The surface covered by the nanobody was a largely helical patch on a phage gp6-like head-tail connector protein from Eubacteriales. It combined aliphatic and aromatic side chains with polar groups able to form hydrogen bonds.

Target sequence: MDKESIIENLIIYLGESDKRIISLLVDLACQNVVNRRYPFGYAEEQEQAAIAQYSNVVFRAVVYAYNMQGAEGQSSHSENGVSRSYIEEDKLYTEIVPVCKVL

Starting nanobody: QVQLVESGGGLVQAGGSLRLSCAASGYISSIILMGWYRQAPGKERELVAGIRIDGGRTYYADSVKGRFTISRDNAKNTVYLQMNSLKPEDTAVYYCAAIVDIDQLPQYWGQGTQVTVSS

Structure prediction before any mutation:
């Protein structure tokens, strides 16, 4: 599944009329996926392959980020709200198997 | 495992209206999203309107906002596209699609219905 197709499903799912908001969140999630998959660098073909392989992670990461925007003014989770949000977001990417560089 | 049957296409003059229907059958409880896509000759298929089954959230492409309305009849498991103020640019084959895994391409498509808008 490519990035544009992920965006299309997400704009329906979230009901977001501004495609640019979804496109930005998708770009960020894709960067996180690719960097976790290829920590030692990648070519364009590897980037596209990682996004296709982990499109489920991209989708969930965007839904998480979009919903956090909506909750932002409602609850701060006093002391550890920012720290807890970061930890939960990081868990979204744990299923990505890094490609190791054998030396 | 999901079947989609489209109806309601045809020929209409500019400014006219059509209502497309997409009846779903089979394992319909697995459907998360339904959408209308269109493909004009020589162009790529594009998303026109979509609906989230579990809450009625809707999406419209900018080119159809205010003219098209997507709706759902839960009792009939049918999604509708009401197309008003039709323009020649709306001429295309319209496809209904169902999405059961939101991180996958739509796996269930109707056969398509031709909509032709004459000037």
């Amino acid at each position: 599944m490519d990035k544009e197709s992920i965006i299309e499903n997400l704009i329906i799912y979230l009901g977001e009329s501004d495609k640019r908001i979804i496109s930005l969140l998708v770009d960020l999630a894709c960067q996180n996926v690719v960097n976790r998959r290829y920590p030692f660098g990648y070519a364009e073909e590897q980037e596209q392959a990682a996004i296709a392989q982990y499109s489920n992670v991209v989708f969930r990461a965007v839904v998480y980020a979009y919903n956090m925007q909506g909750a932002e003014g409602q609850s701060s989770h006093s002391e550890n709200g920012v720290s807890r949000s970061y930890i939960e977001e990081d868990k979204l990417y744990t299923e990505i198997v890094p490609v190791c560089k054998v030396l | 495992q999901v079947q989609l049957v489209e109806s309601g296409g045809g020929l209409v003059q500019a400014g006219g209206s059509l209502r497309l229907s997409c009846a779903a059958s089979g394992y319909i409880s697995s459907i998360i999203l339904m959408g209308w896509y269109r493909q004009a000759p020589g162009k790529e298929r594009e998303l026109v309107a979509g609906i989230r089954i579990d809450g009625g959230r809707t999406y419209y492409a900018d080119s159809v906002k205010g003219r098209f309305t997507i709706s759902r009849d839960n009792a009939k498991n049918t999604v509708y596209l009401q197309m008003n103020s039709l323009k020649p640019e709306d001429t295309a084959v319209y496809y209904c699609a169902a999405i059961v895994d939101i991180d996958q391409l739509p796996q269930y498509w109707g056969q398509g219905t031709q909509v032709t808008v004459s000037s």

All structures and binding changes described here were computational predictions, not experimental observations. Residues were numbered sequentially along each chain, not by an antibody scheme.

In the starting design, which was the initial baseline, binder Ile32 and Leu33 (CDR1), Leu47 (framework), and Arg52, Arg57 and Tyr59 (CDR2) lay along the target from Glu8 to Leu14. CDR3 residues Ile102, Asp103 and Gln104 bridged this stretch and a second one containing target Ser55, Asn56 and Phe59.

## Candidate 1

R57I, Y59L and D103T together were expected to reduce affinity, and the baseline was kept. Binder Arg57 had hydrogen-bonded to the backbone of target Leu14, Tyr59 had covered target Ile11 and Ile12, and Asp103 had met target Ser55, Asn56 and Phe59. The candidate could not be placed reliably, and no single replacement could be blamed.

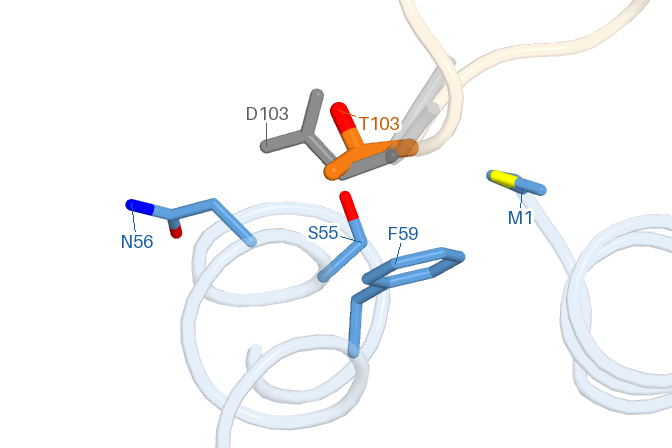
D103T is shown near target Met1, Ser55, Asn56 and Phe59, with the old side chain gray, the new one orange and target residues blue. Each close-up shows one of several predicted models, with close polar atoms joined by dashes; the discussion ignores those that don't recur across predictions.

## Candidate 2

Combining L33V, I102F and D103F lowered the expected affinity, so none was retained. Binder Leu33 and Ile102 had both touched target Tyr13, while Ile102 and Asp103 shared target Phe59. Shortening one side chain and adding two rings may have disturbed this fit, but no dependable complex was available to show how.

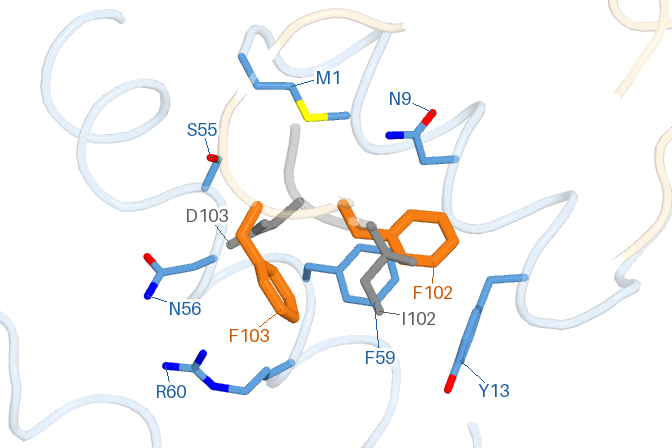
D103F and I102F are shown with target residues including Asn9, Tyr13, Asn56 and Phe59.

## Candidate 3

I102Y alone was expected to reduce affinity and was set aside. Binder Ile102 had rested against target Tyr13 and Phe59, with a backbone hydrogen bond to target Asn9. The new contacts were uncertain; the larger ring possibly fitted poorly in the CDR3 loop as it then stood.

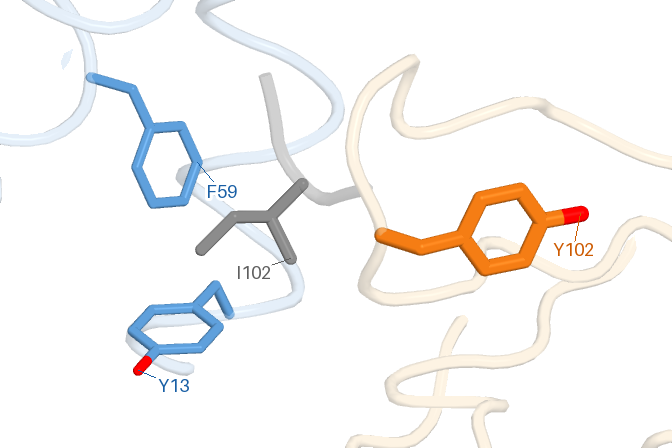
I102Y is laid onto the earlier design's pose beside target Tyr13 and Phe59.

## Candidate 4

With L33S, predicted affinity fell and the baseline stood. Binder Leu33 had lain across target Asn9, Ile12 and Tyr13. Although the candidate's position was unresolved, a small polar serine would be unlikely to cover this partly hydrophobic surface as leucine did.

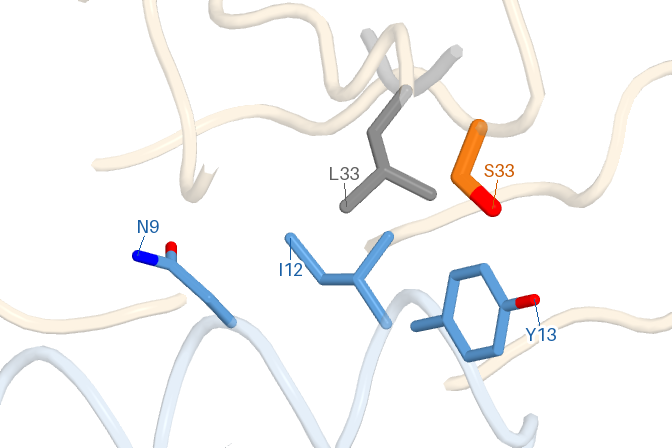
L33S is shown against target Asn9, Ile12 and Tyr13.

## Candidate 5

R52F, I99Q and Q104E were jointly expected to reduce affinity and were discarded. Binder Arg52 had hydrogen-bonded to target Tyr13, while Ile99 grazed target Asn9 and the Gln104 backbone bonded to it. Phenylalanine could not reproduce the arginine's hydrogen bonds, but the replacements were confounded and the binding geometry was unclear.

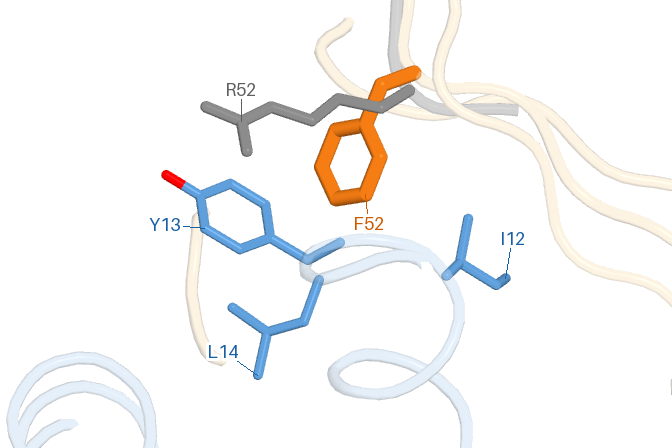
R52F is laid onto the earlier design's pose near target Ile12, Tyr13 and Leu14.

## Candidate 6

For I32D, L33A and D103P, the expectation was reduced affinity, leaving the baseline in place. Binder Ile32 and Leu33 had supplied hydrophobic contact with target Tyr13, and the Asp103 backbone had bonded to target Ser55. No trustworthy arrangement emerged. Lost nonpolar surface in CDR1 and a proline constraint on CDR3 were both plausible causes.

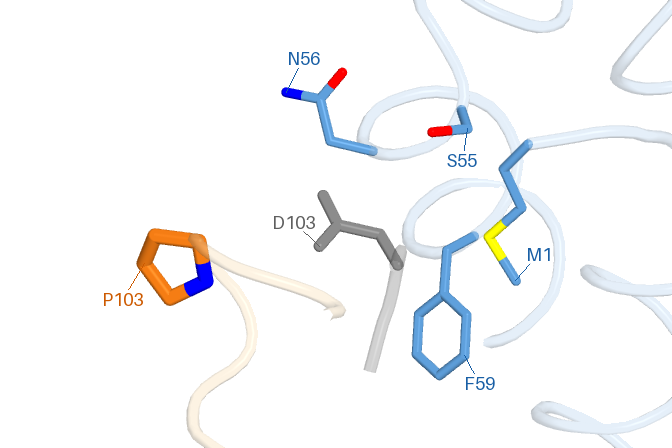
D103P is laid onto the earlier design's pose near target Met1, Ser55, Asn56 and Phe59.

## Candidate 7

On its own, R52F was expected to reduce affinity and was not adopted. Binder Arg52 had lain against target Tyr13 and hydrogen-bonded to both its backbone and its side chain. With phenylalanine the nanobody had no well-defined placement, suggesting that a ring could not substitute for those polar interactions.

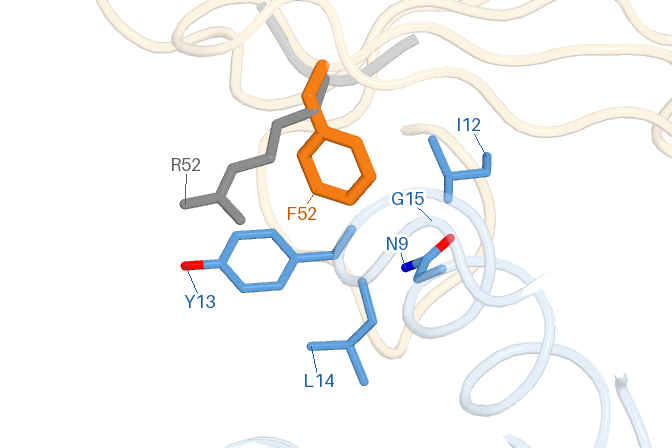
R52F is laid onto the earlier design's pose with target Asn9, Ile12, Tyr13, Leu14 and Gly15.

## Candidate 8

Q104L left the expected affinity about the same and was not carried forward. The backbone hydrogen bonds from binder positions 102 and 104 to target Asn9 disappeared, as did the contact of binder Asp103 with target Asn56. Leu104 only skimmed target Asn56 and Arg60, but binder Ile99 settled against target Asn9, perhaps offsetting the losses.

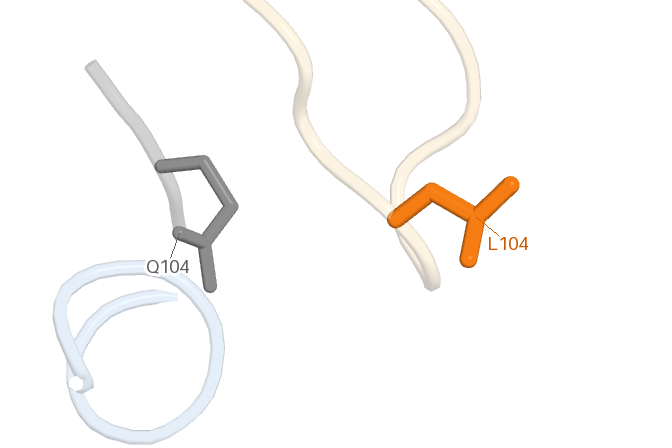
Q104L is shown with the old binder laid onto the new pose and no target residue close enough to be drawn.

## Candidate 9

R52Y was expected to reduce affinity, so arginine stayed. Tyrosine could in principle stack with target Tyr13 and donate a hydrogen bond, but no reliable complex supported either. Its rigid ring and lone hydroxyl probably could not match the reach and multiple donors of binder Arg52.

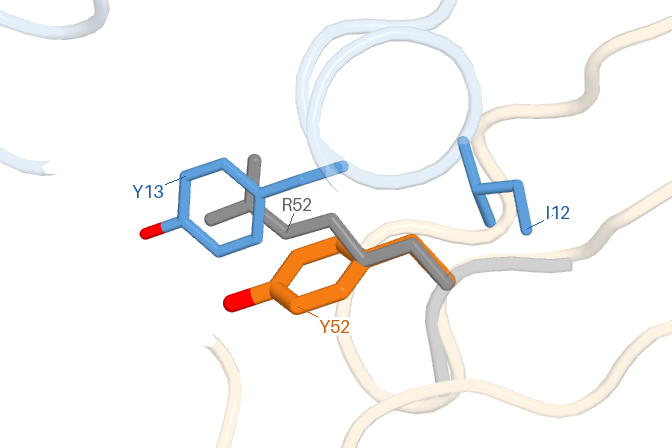
R52Y is shown beside target Ile12 and Tyr13.

## Candidate 10

After R52I, modelled affinity dropped and the baseline was retained. The short, branched side chain had no polar group to replace the hydrogen bonds from binder Arg52 to target Tyr13. Their loss was a likely cause, although the new contacts could not be assigned.

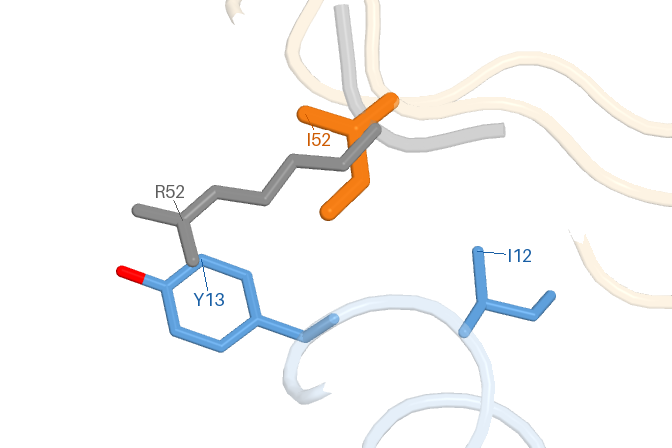
R52I is shown with target Ile12 and Tyr13.

## Candidate 11

L33P was expected to reduce affinity and was rejected. Proline offered less reach than binder Leu33 toward target Asn9, Ile12 and Tyr13, and might also have distorted the CDR1 backbone. The complex was too uncertain to distinguish these effects.

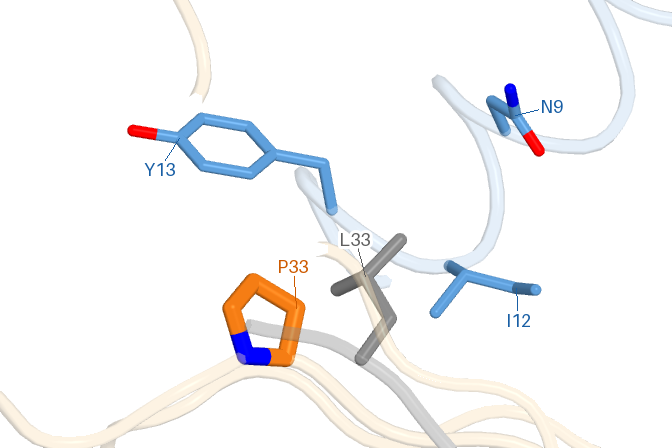
L33P is shown next to target Asn9, Ile12 and Tyr13.

## Candidate 12

I32K made little difference to expected affinity, and isoleucine was kept. Binder Ile32 had touched target Tyr13, whereas Lys32 made no persistent contact with the target. This contact therefore seemed dispensable, unlike those of the adjacent binder Leu33.

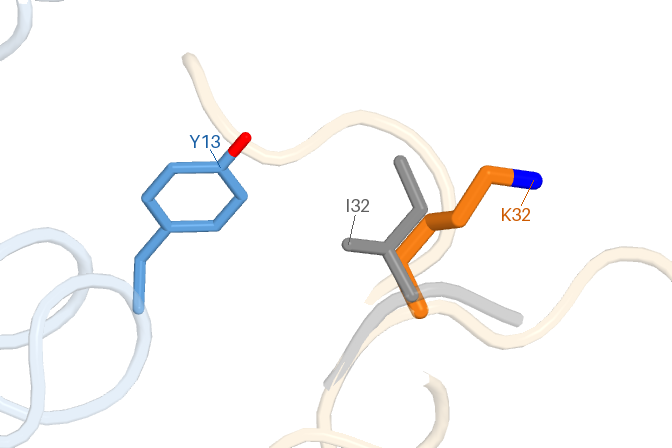
I32K is shown near target Tyr13.

## Candidate 13

R52M was expected to reduce affinity and did not enter the baseline. Methionine preserved much of the length and flexibility of binder Arg52, but not its charge or its ability to donate hydrogen bonds to target Tyr13. Although no secure placement was obtained, this result and the other replacements here pointed to the guanidinium group as the important feature.

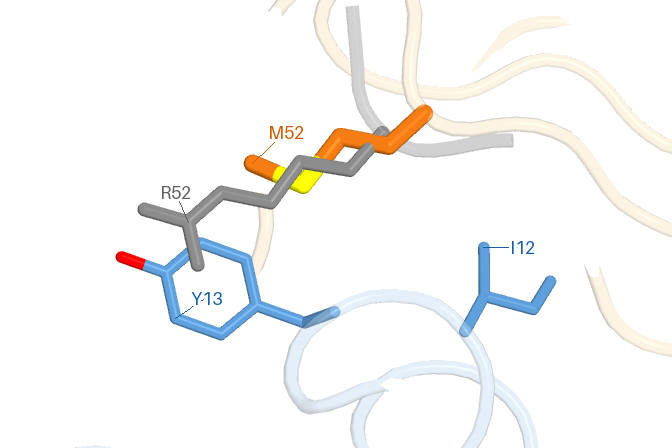
R52M is shown alongside target Ile12 and Tyr13.

## Candidate 14

With Q104E, affinity was expected to remain essentially unchanged, and the baseline stood. Binder Glu104 kept the hydrogen bond to target Asn9, and binder Arg57 gained contact with target Gly15. The added charge was probably tolerated because the bond came from the binder's backbone.

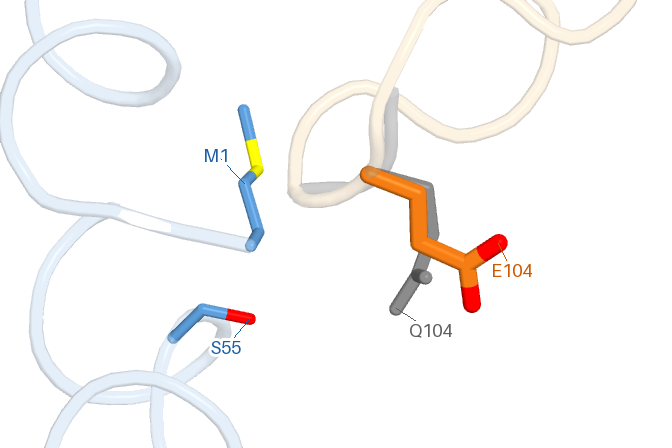
Q104E is shown with target Met1 and Ser55.

## Candidate 15

D103Y was expected to enhance affinity greatly, and this candidate became the baseline. Binder Asp103 had contacted target Ser55, Asn56 and Phe59, with a backbone hydrogen bond to Ser55. Tyr103 gave up Ser55 and lay against Asn56 and Phe59.

The gain thus involved no new partners. An aromatic ring plausibly suited the surface around target Phe59 better than a carboxylate, which is costly to remove from water. Threonine, phenylalanine and proline had been tried here only alongside other replacements, so the need for tyrosine specifically remained open.

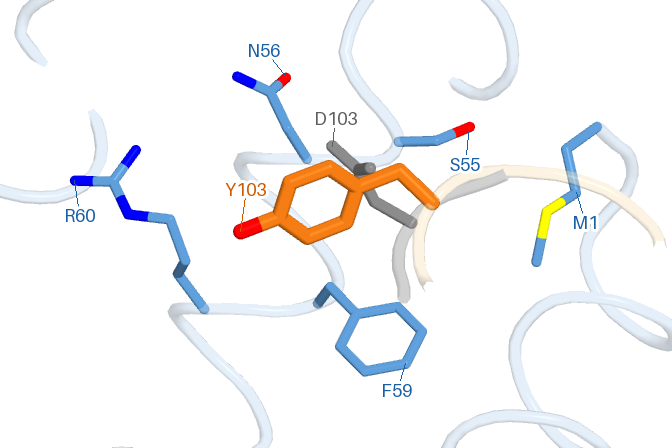
D103Y is shown among target Met1, Ser55, Asn56, Phe59 and Arg60.

## Candidate 16

L33S, now made on the Tyr103 baseline, was expected to reduce affinity sharply and was dropped. Binder Ser33 still reached target Ile12 but lost the leucine's contacts with target Asn9 and Tyr13. A new contact between binder Ile99 and target Asn9 evidently did not compensate. Leucine's bulk appeared to matter with either residue at binder position 103.

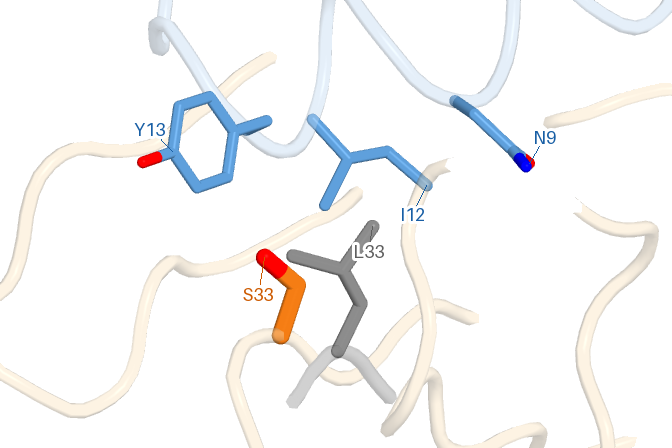
L33S is shown facing target Asn9, Ile12 and Tyr13.

## Candidate 17

Q104N reduced the expected affinity, so glutamine remained. Binder Asn104 lost the backbone hydrogen bond to target Asn9 and only brushed target Asn56. Binder Ile102 also lost its bond to Asn9, and Tyr103 no longer lay against target Asn56 and Phe59.

Binder Arg57, Ile99 and Ile102 gained contacts with target Leu14, Asn9 and Arg60, respectively, but these were apparently insufficient. Since leucine and glutamate had been tolerated beside Asp103, the penalty may have reflected a loop rearrangement that unseated Tyr103.

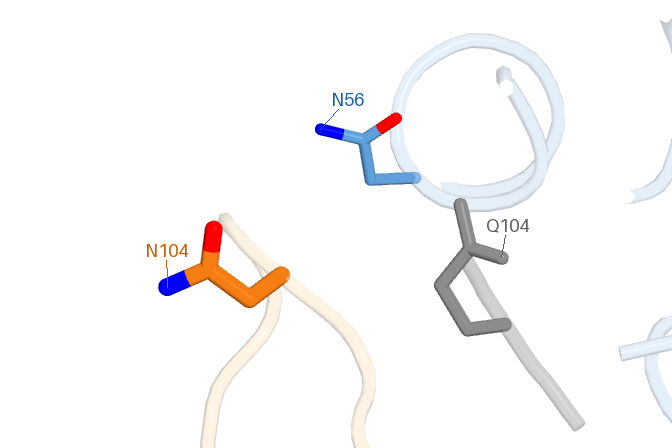
Q104N is shown near target Asn56, with the old binder laid onto the new pose.

## Candidate 18

R57K, I99L and I102Y together were expected to enhance affinity, and all were carried forward. Binder Arg57, by then only loosely near target residues Ile12 to Gly15, gave way to a lysine resting on Gly15. Binder Leu99 engaged target Met1, Asn9 and Phe59, where isoleucine had merely grazed Asn9. Binder Tyr102 kept contact with target Tyr13 and Phe59 and added Arg60, but lost the backbone bond to Asn9.

The nanobody also shifted on the target. Binder Leu105 took over from Tyr103 against target Asn56 and Phe59, the Tyr103 backbone bonded to target Arg60, and binder Gln104 lost its bond to target Asn9. No replacement could be credited individually. I102Y alone had lowered the predicted affinity of the starting design, so its accommodation here probably depended on the altered neighbours and pose.

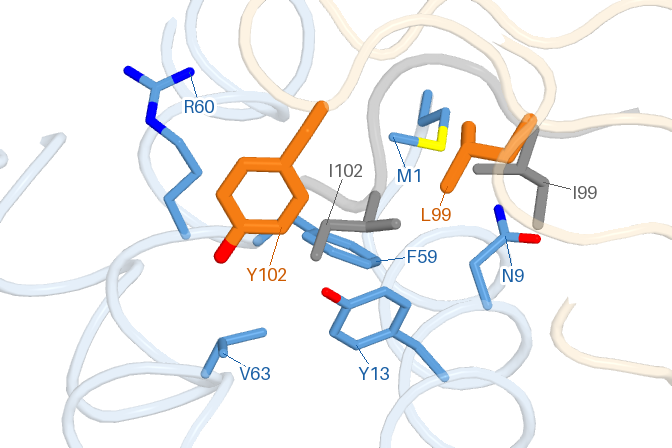
I102Y and I99L are shown with target Met1, Asn9, Tyr13, Phe59, Arg60 and Val63, with the old binder laid onto the new pose.

## Final design

Candidate 18, carrying R57K, I99L, I102Y and D103Y, was the best design overall. Its expected affinity was far above that of the starting nanobody, and its interface was predicted with moderate confidence.

Final sequence: QVQLVESGGGLVQAGGSLRLSCAASGYISSIILMGWYRQAPGKERELVAGIRIDGGKTYYADSVKGRFTISRDNAKNTVYLQMNSLKPEDTAVYYCAALVDYYQLPQYWGQGTQVTVSS

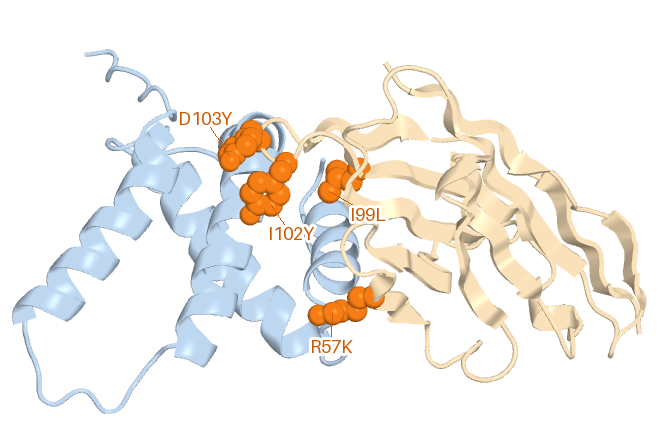
The whole final complex is shown with the target pale blue, the binder pale orange and the side chains that differ from the start as orange spheres.

## What the predictions favored

Around target Tyr13, the predictions favored a long hydrogen-bond donor, arginine, at binder position 52 and a bulky aliphatic residue, leucine, at position 33. Binder position 32 tolerated lysine. Nearby, binder Tyr37 and Leu47 contacted target Glu8, binder Arg45 formed a salt bridge with Glu8 and a hydrogen bond to target Ser5, and binder Tyr59 and Lys57 met target Ile11 and Gly15, respectively. None of these supporting positions was tested alone.

Around target Phe59, the predictions favored an aromatic and aliphatic CDR3. Tyrosine in place of aspartate at binder position 103 was the only gain traced to one replacement, although in the final pose it engaged target Asn56 and Arg60 through its backbone. Binder Leu99, Tyr102 and Leu105 covered Phe59 as a group, while binder Gln107 hydrogen-bonded to target Asn9.

The binder replacements to avoid, according to the predictions, were aromatic or nonpolar residues at 52, serine or proline at 33, asparagine at 104 beside Tyr103, and tyrosine at 102 in the otherwise unchanged starting loop.